The target is a transcriptional regulator from Snodgrassella, or possibly one domain of it: MNIYIQKAIKKVGSQAKLARKLKISKGAVSSWLRGINNVPPKKALEIEKLTNISAISIVFPDRENKNDNPSKPDFE

The starting binder is a nanobody, numbered sequentially along its chain: QVQLQESGGGSVQAGGSLTLSCAASGYGFRREVSGWFRQAPGKENEGVAAINLSDGYATYADSVKGRFTISRDNAKDTVYLRMNSLKPEDTAIYYCASLILDESTGGRKQYWGQGTQVTVSS

Backbone model:
Amino acid sequence: MNIYIQKAIKKVGSQAKLARKLKISKGAVSSWLRGINNVPPKKALEIEKLTNISAISIVFPDRENKNDNPSKPDFE
Amino acid sequence: QVQLQESGGGSVQAGGSLTLSCAASGYGFRREVSGWFRQAPGKENEGVAAINLSDGYATYADSVKGRFTISRDNAKDTVYLRMNSLKPEDTAIYYCASLILDESTGGRKQYWGQGTQVTVSS
Repeated sequence: MNIYIQKAIKKVGSQAKLARKLKISKGAVSSWLRGINNVPPKKALEIEKLTNISAISIVFPDRENKNDNPSKPDFE
Repeated sequence: QVQLQESGGGSVQAGGSLTLSCAASGYGFRREVSGWFRQAPGKENEGVAAINLSDGYATYADSVKGRFTISRDNAKDTVYLRMNSLKPEDTAIYYCASLILDESTGGRKQYWGQGTQVTVSS
């Protein structure tokens, strides 16, 4: 789940409202929320302008390294 | 599997410039979006810039707009962060990140490099 999309939906009011403001389908918003599709940087910037939520966080919601790299950044 | 390797970090005086590189290696994967994060000691990581690799569309943190430029060279599987007008506040470890599609499974994962240090002296 993309927690930054969840926060954006809460700030705007609903998935349907966010979809209308972005001129996209509700299904596209749902796919972003569920983590099925990535959020394109252009749409992430549009969401940032609407909500003040970082576009870069929206594009990269997972702070943990998911590859099998033995060295990964320690964020927190 | 994919590996990301940052390079180009170092020490510069305030007002100076550096260019970071992030080279991806591997096969059977397609990089879709790449970006840069940074972490200064005692602070949370901060997203710096991101770029859509198919069309080149970029976005930036407010703190770096007008000073930093992200770009890509898809033939070399490399993204760049050109940093101009550097300030002591830009001192951090800079990490490359990519959202990568595994073409054999259709799955997407975020990958991170190991980081490169940038130090800006006043």

All structures and binding effects here are predictions, and none has been measured.

The binder's Val33, Phe37, Ala97, Leu99 and Gln110 gather around the target's Phe60. Tyr57, in CDR2, rests against the target's Pro41, Lys42 and Leu45, while framework residues Tyr95 and Trp112 meet Pro73 and Phe75 in the target's tail. Each round edits the incumbent, the best binder so far.

Q: How does predicted binding shift, if at all, with valine 33 to leucine and tyrosine 57 to asparagine?

A: It shifts downward. Val33, in CDR1, touches the target's Pro41, Val59 and Phe60, and Tyr57 covers the neighbouring helix. The variant has no reliable pose, so its contacts cannot be read and neither edit can be singled out.

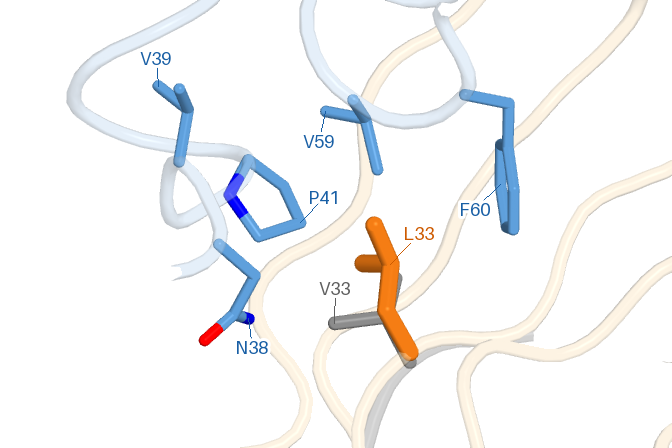
Valine 33 to leucine, laid onto the earlier pose near the target's Pro41, Val59 and Phe60, with the old side chain gray, the new one orange and target residues blue. These views use one predicted model apiece and draw its polar contacts as dashes; the discussion ignores those that don't recur across predictions.

Q: In which direction do alanine 50 to phenylalanine and tyrosine 57 to valine push predicted binding?

A: Downward. In CDR2, Ala50 only grazes the target's Ile56 and Phe60, whereas Phe50 reaches Leu45, Ala55 and Ile56. But Val57 merely brushes the target's Leu45, the pose moves, and the binder's Val33 leaves the target's Val59. The new ring apparently does not make up for these losses.

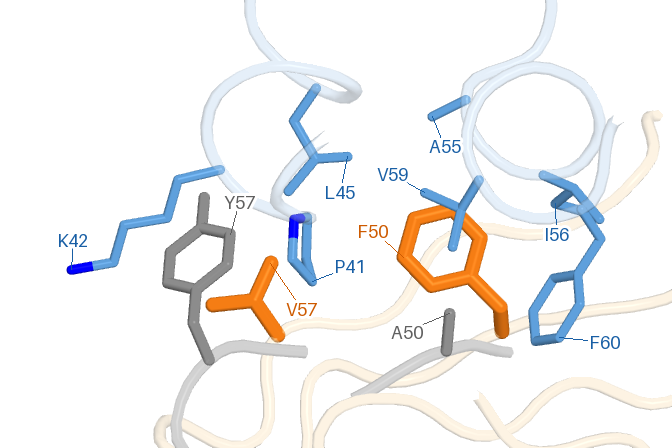
Alanine 50 to phenylalanine and tyrosine 57 to valine, with the target's Pro41, Leu45, Ala55 and Ile56.

Q: Is the glycine 35 to valine variant predicted to bind better or less well than the incumbent?

A: Weaker binding is predicted. Gly35, in CDR1, sits at the edge of the target's Phe60, and with valine no dependable pose emerges. There may be little room for a side chain here.

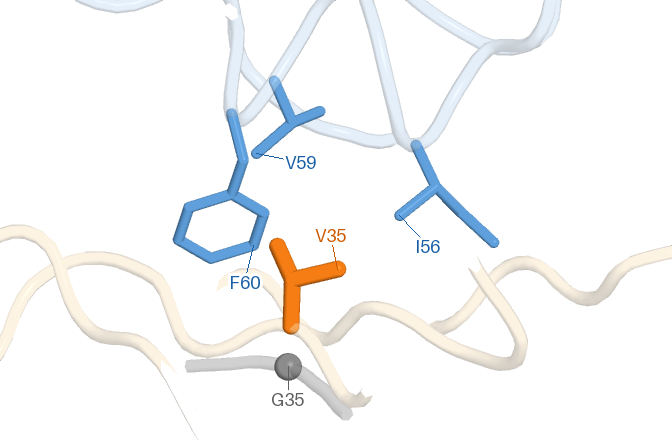
Glycine 35 to valine, laid onto the earlier pose near the target's Ile56, Val59 and Phe60.

Q: How does predicted binding shift with tyrosine 57 to phenylalanine and leucine 99 to lysine?

A: It shifts sharply upward, and this variant becomes the incumbent. Phe57 keeps tyrosine's contacts without the hydroxyl. In CDR3, Lys99 lies against the target's Asn38 and Phe60, as leucine does, and adds a hydrogen bond to the Val59 backbone. Lysine can offer both a greasy stem and a polar tip, though the credit cannot be divided between the edits. The pose moves, giving up some framework contact with the target's Pro73 and Phe75.

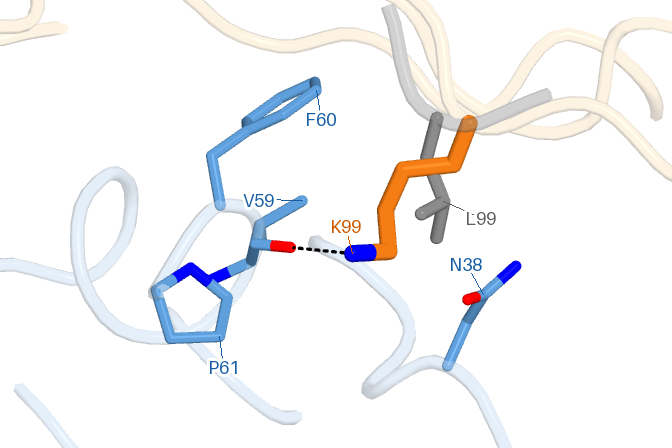
Leucine 99 to lysine, with the target's Asn38, Val59 and Phe60.

Q: In which direction does phenylalanine 57 to leucine push predicted binding?

A: Steeply downward. Leu57 holds the target's Lys42 but loses Pro41 and Leu45, despite framework gains at the target's Phe75 and Glu76. Leucine is hydrophobic too, but seems unable to span the patch as a flat ring does.

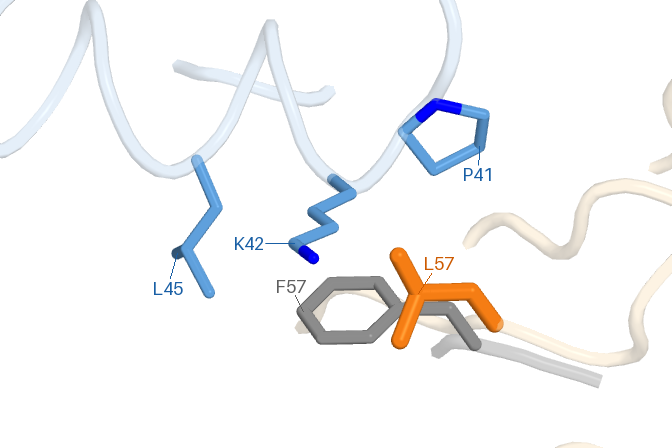
Phenylalanine 57 to leucine, with the target's Pro41, Lys42 and Leu45.

Q: Is the serine 34 to tyrosine variant expected to bind better or less well?

A: Weaker binding is expected. Both residues at this CDR1 position only skim the target's Phe60, so the contacts do not explain the drop.

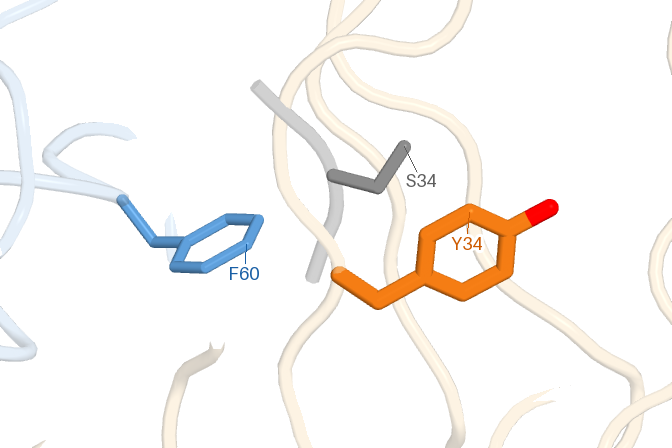
Serine 34 to tyrosine, with the target's Phe60.

Q: How does predicted binding shift with asparagine 52 to aspartate?

A: It shifts upward, and the edit joins the incumbent. This CDR2 residue rests on the target's Pro41 before and after. The negative charge might suit the target's nearby Lys42 and Lys43, but no new contact shows this.

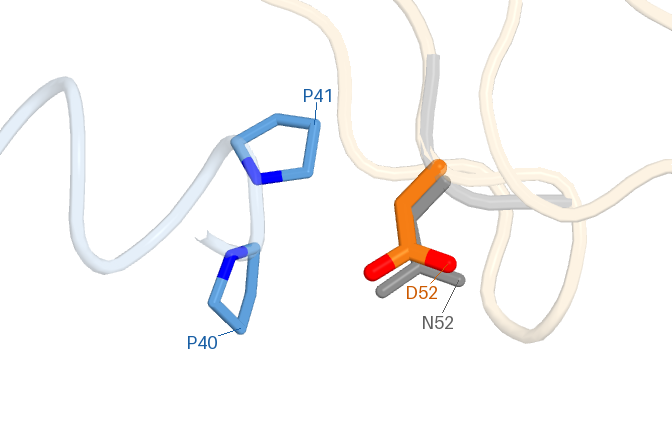
Asparagine 52 to aspartate, with the target's Pro40 and Pro41.

Q: In which direction do alanine 50 to valine and glycine 107 to lysine push predicted binding?

A: Upward, and both are carried forward. Where alanine hardly reaches, Val50 nestles against the target's Pro41, Ile56 and Phe60, plausibly filling a hydrophobic gap. Position 107, in CDR3, has no lasting contact either way. Valine offers the more visible explanation, but neither edit is tested alone.

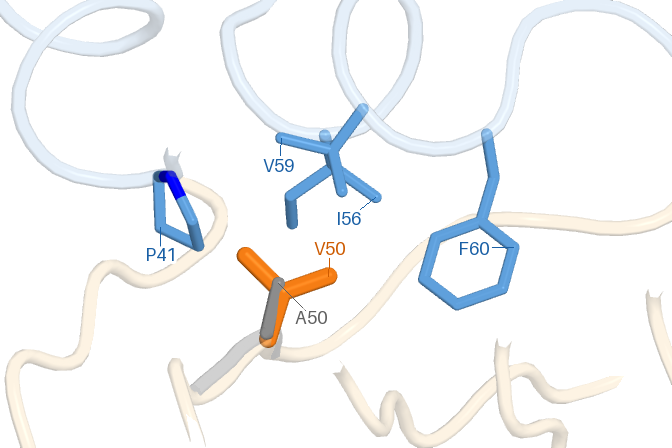
Alanine 50 to valine, with the target's Pro41, Ile56 and Phe60.

Q: Is stronger or weaker binding predicted with glycine 35 to tyrosine and arginine 108 to lysine?

A: Much weaker binding is predicted. Tyr35 meets the target's Ile56, Phe60 and Arg63, but the pose moves and the binder's Phe37 loses the first two of these. Tyrosine seems to displace a well-placed neighbour. Position 108, in CDR3, goes from grazing the target's Ile36, Asn37 and Asn38 to grazing only Asn38, and may share the blame.

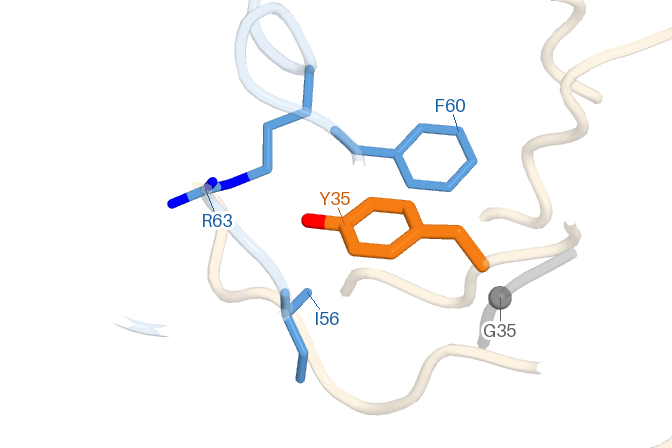
Glycine 35 to tyrosine, with the target's Ile56, Phe60 and Arg63.

Q: How does predicted binding shift with phenylalanine 57 to isoleucine?

A: It shifts far downward. Like leucine, Ile57 retains only the target's Lys42, and the binder's Val50 trades the target's Pro41 for Val59. A branched side chain again looks a poor substitute for the ring.

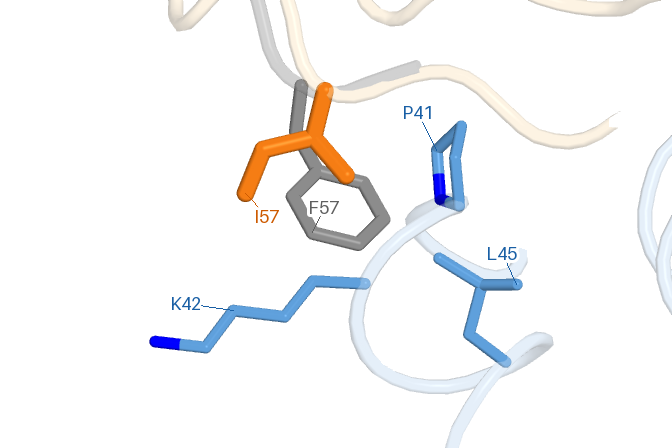
Phenylalanine 57 to isoleucine, with the target's Pro41, Lys42 and Leu45.

Q: In which direction does phenylalanine 57 to methionine push predicted binding?

A: Strongly downward. Met57 still reaches the target's Pro41, Lys42 and Leu45, so lost partners cannot be the reason. A rigid aromatic face may fit this surface, particularly the proline, better than a flexible chain.

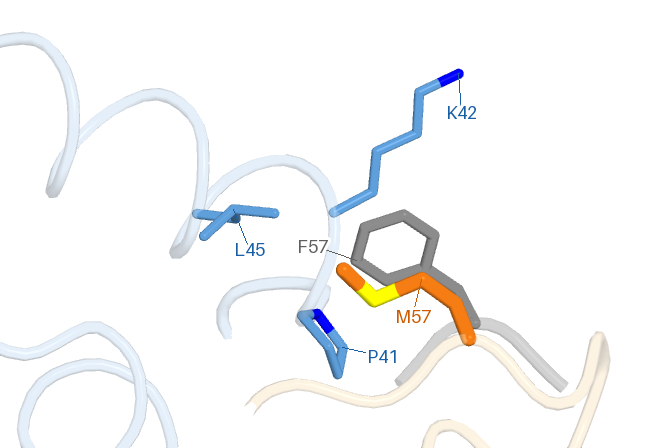
Phenylalanine 57 to methionine, with the target's Pro41, Lys42 and Leu45.

Q: Is stronger or weaker binding expected with lysine 99 to proline and glutamine 110 to glutamate?

A: Far weaker binding is expected, with no trustworthy pose. In the incumbent, Lys99 bonds to the target's Val59, and Gln110, also in CDR3, to its Asp62, Asp68 and Asn69. Proline cannot donate a hydrogen bond, and glutamate would put negative charge near two aspartates. Either could be responsible.

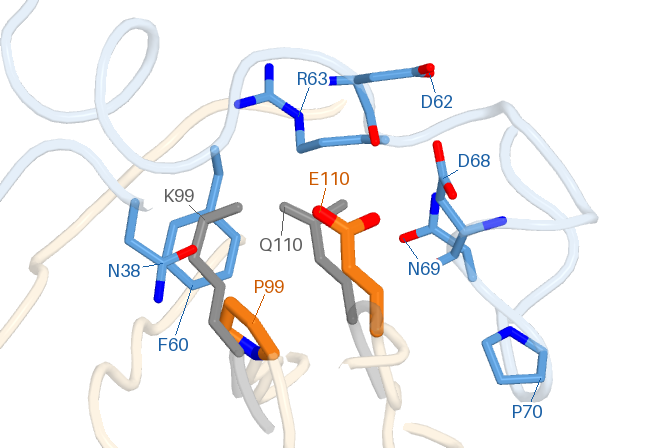
Lysine 99 to proline and glutamine 110 to glutamate, laid onto the earlier pose near the target's Phe60, Asp62, Asp68 and Asn69.

Q: How does predicted binding shift with valine 50 to alanine and lysine 99 to alanine?

A: It shifts far downward. Both alanines fall back to glancing contact around the target's Phe60, and the hydrogen bonds to its Val59 and Asp62 backbones disappear. Gains elsewhere, including a bond from the binder's Arg108 to the target's Asn37, apparently cannot offset the emptier centre.

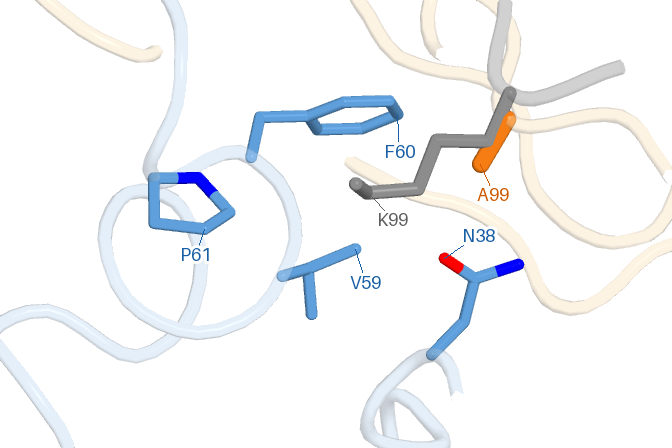
Lysine 99 to alanine, with the target's Asn38, Val59 and Phe60.

Q: In which direction does glutamine 110 to tyrosine push predicted binding?

A: Downward. Tyr110 lies against the target's Phe60, Asp62 and Asn69 but makes none of glutamine's hydrogen bonds. The binder's Lys99 gains a bond to the target's Asn38, while its Val50 loses the target's Pro41. This polar loop seems to prefer an amide to added bulk.

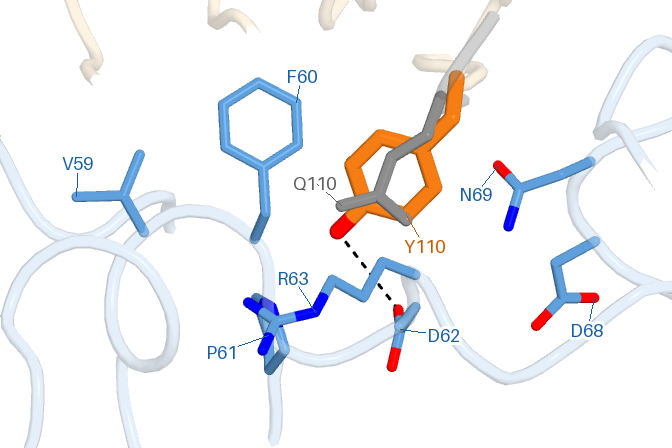
Glutamine 110 to tyrosine, with the target's Phe60, Asp62, Asp68 and Asn69.

Q: Is the lysine 99 to valine variant predicted to bind better or less well?

A: Much weaker binding is predicted. Val99 still touches the target's Asn38 and Phe60 but loses Val59, and the binder's Gln110 loses its bond to the target's Asp62. This single edit suggests that lysine's reach and polar tip matter, perhaps also by steadying CDR3.

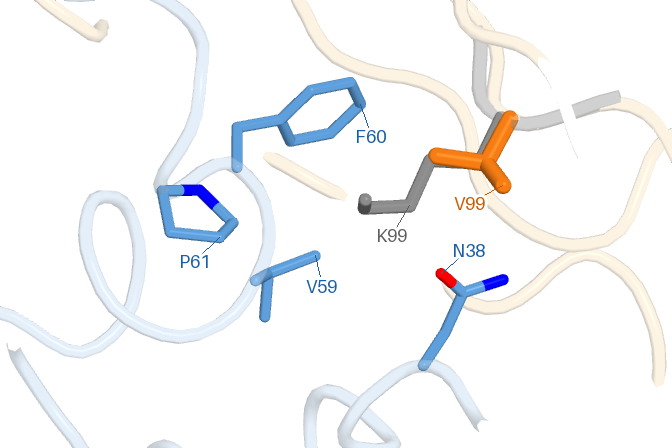
Lysine 99 to valine, with the target's Asn38, Val59 and Phe60.

Q: How does predicted binding shift with lysine 99 to proline and lysine 109 to arginine?

A: It shifts downward. Pro99 keeps only the target's Phe60. In CDR3, Lys109 bonds to the target's Asn67 backbone and touches Pro70, whereas Arg109 finds no stable partner. The binder's Ala97 and Gln110 also lose contacts. Why the drop is milder than with valine at 99 is unclear.

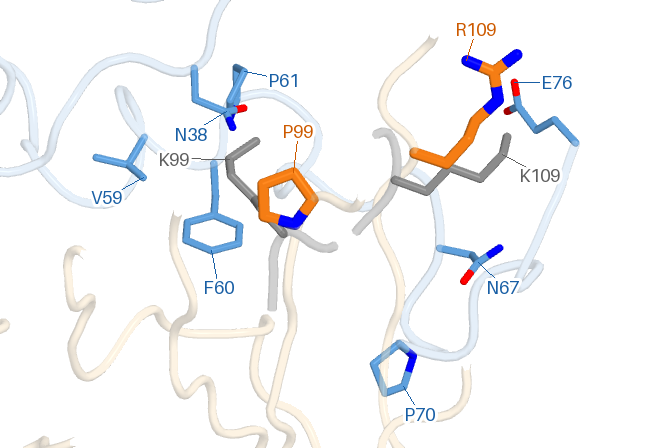
Lysine 99 to proline and lysine 109 to arginine, with the target's Val59, Phe60, Asn67 and Pro70.

Q: In which direction do phenylalanine 57 to glycine and lysine 99 to leucine push predicted binding?

A: Steeply downward. Gly57 scarcely meets the target's Pro41 and Lys42 and loses Leu45. Leu99 keeps the target's Asn38 and Phe60 but cannot bond to Val59. Both losses probably contribute.

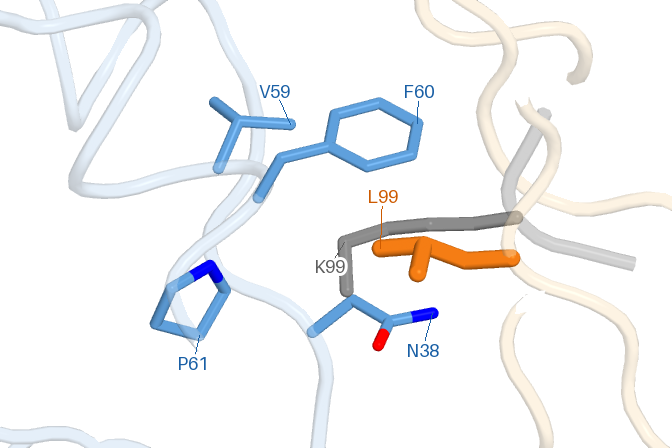
Lysine 99 to leucine, with the target's Asn38, Val59 and Phe60.

The best design overall comes from round eight and is predicted to bind far better than the start, with a confidently modelled interface. It carries Val50, Asp52, Phe57, Lys99 and Lys107: QVQLQESGGGSVQAGGSLTLSCAASGYGFRREVSGWFRQAPGKENEGVAVIDLSDGFATYADSVKGRFTISRDNAKDTVYLRMNSLKPEDTAIYYCASKILDESTGKRKQYWGQGTQVTVSS

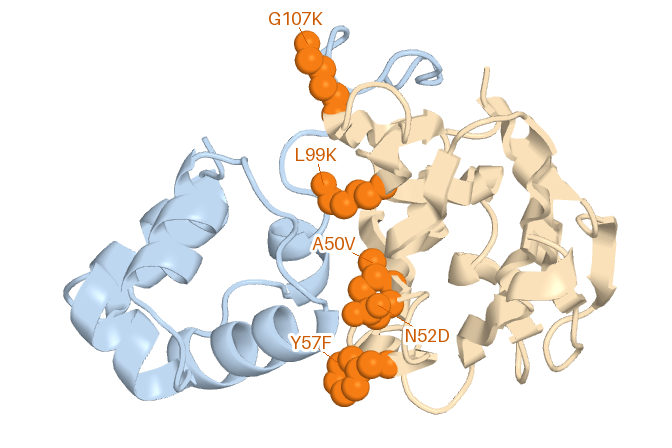
The final complex, with the target pale blue, the binder pale orange and the side chains that differ from the start as orange spheres.

The predictions favor close hydrophobic cover of the target's Pro41, Ile56 and Phe60, supplied by the binder's Val33, Phe37 and Val50. They favor an aromatic ring at binder position 57, across the target's Pro41, Lys42 and Leu45, and lysine at 99, reaching the target's Val59 backbone. Aspartate is preferred to asparagine at binder position 52, and glutamine suits 110, where it bonds to the target's Asp62 and Asn69. The binder's Lys109, Tyr95 and Trp112 hold the target's tail, though none is tested alone.

The predictions argue against non-aromatic residues at binder position 57, short nonpolar ones at 99, tyrosine at 34 or 110, and bulk in place of Gly35. Extra contact appears to be of little use when it costs an existing hydrogen bond or displaces a neighbour.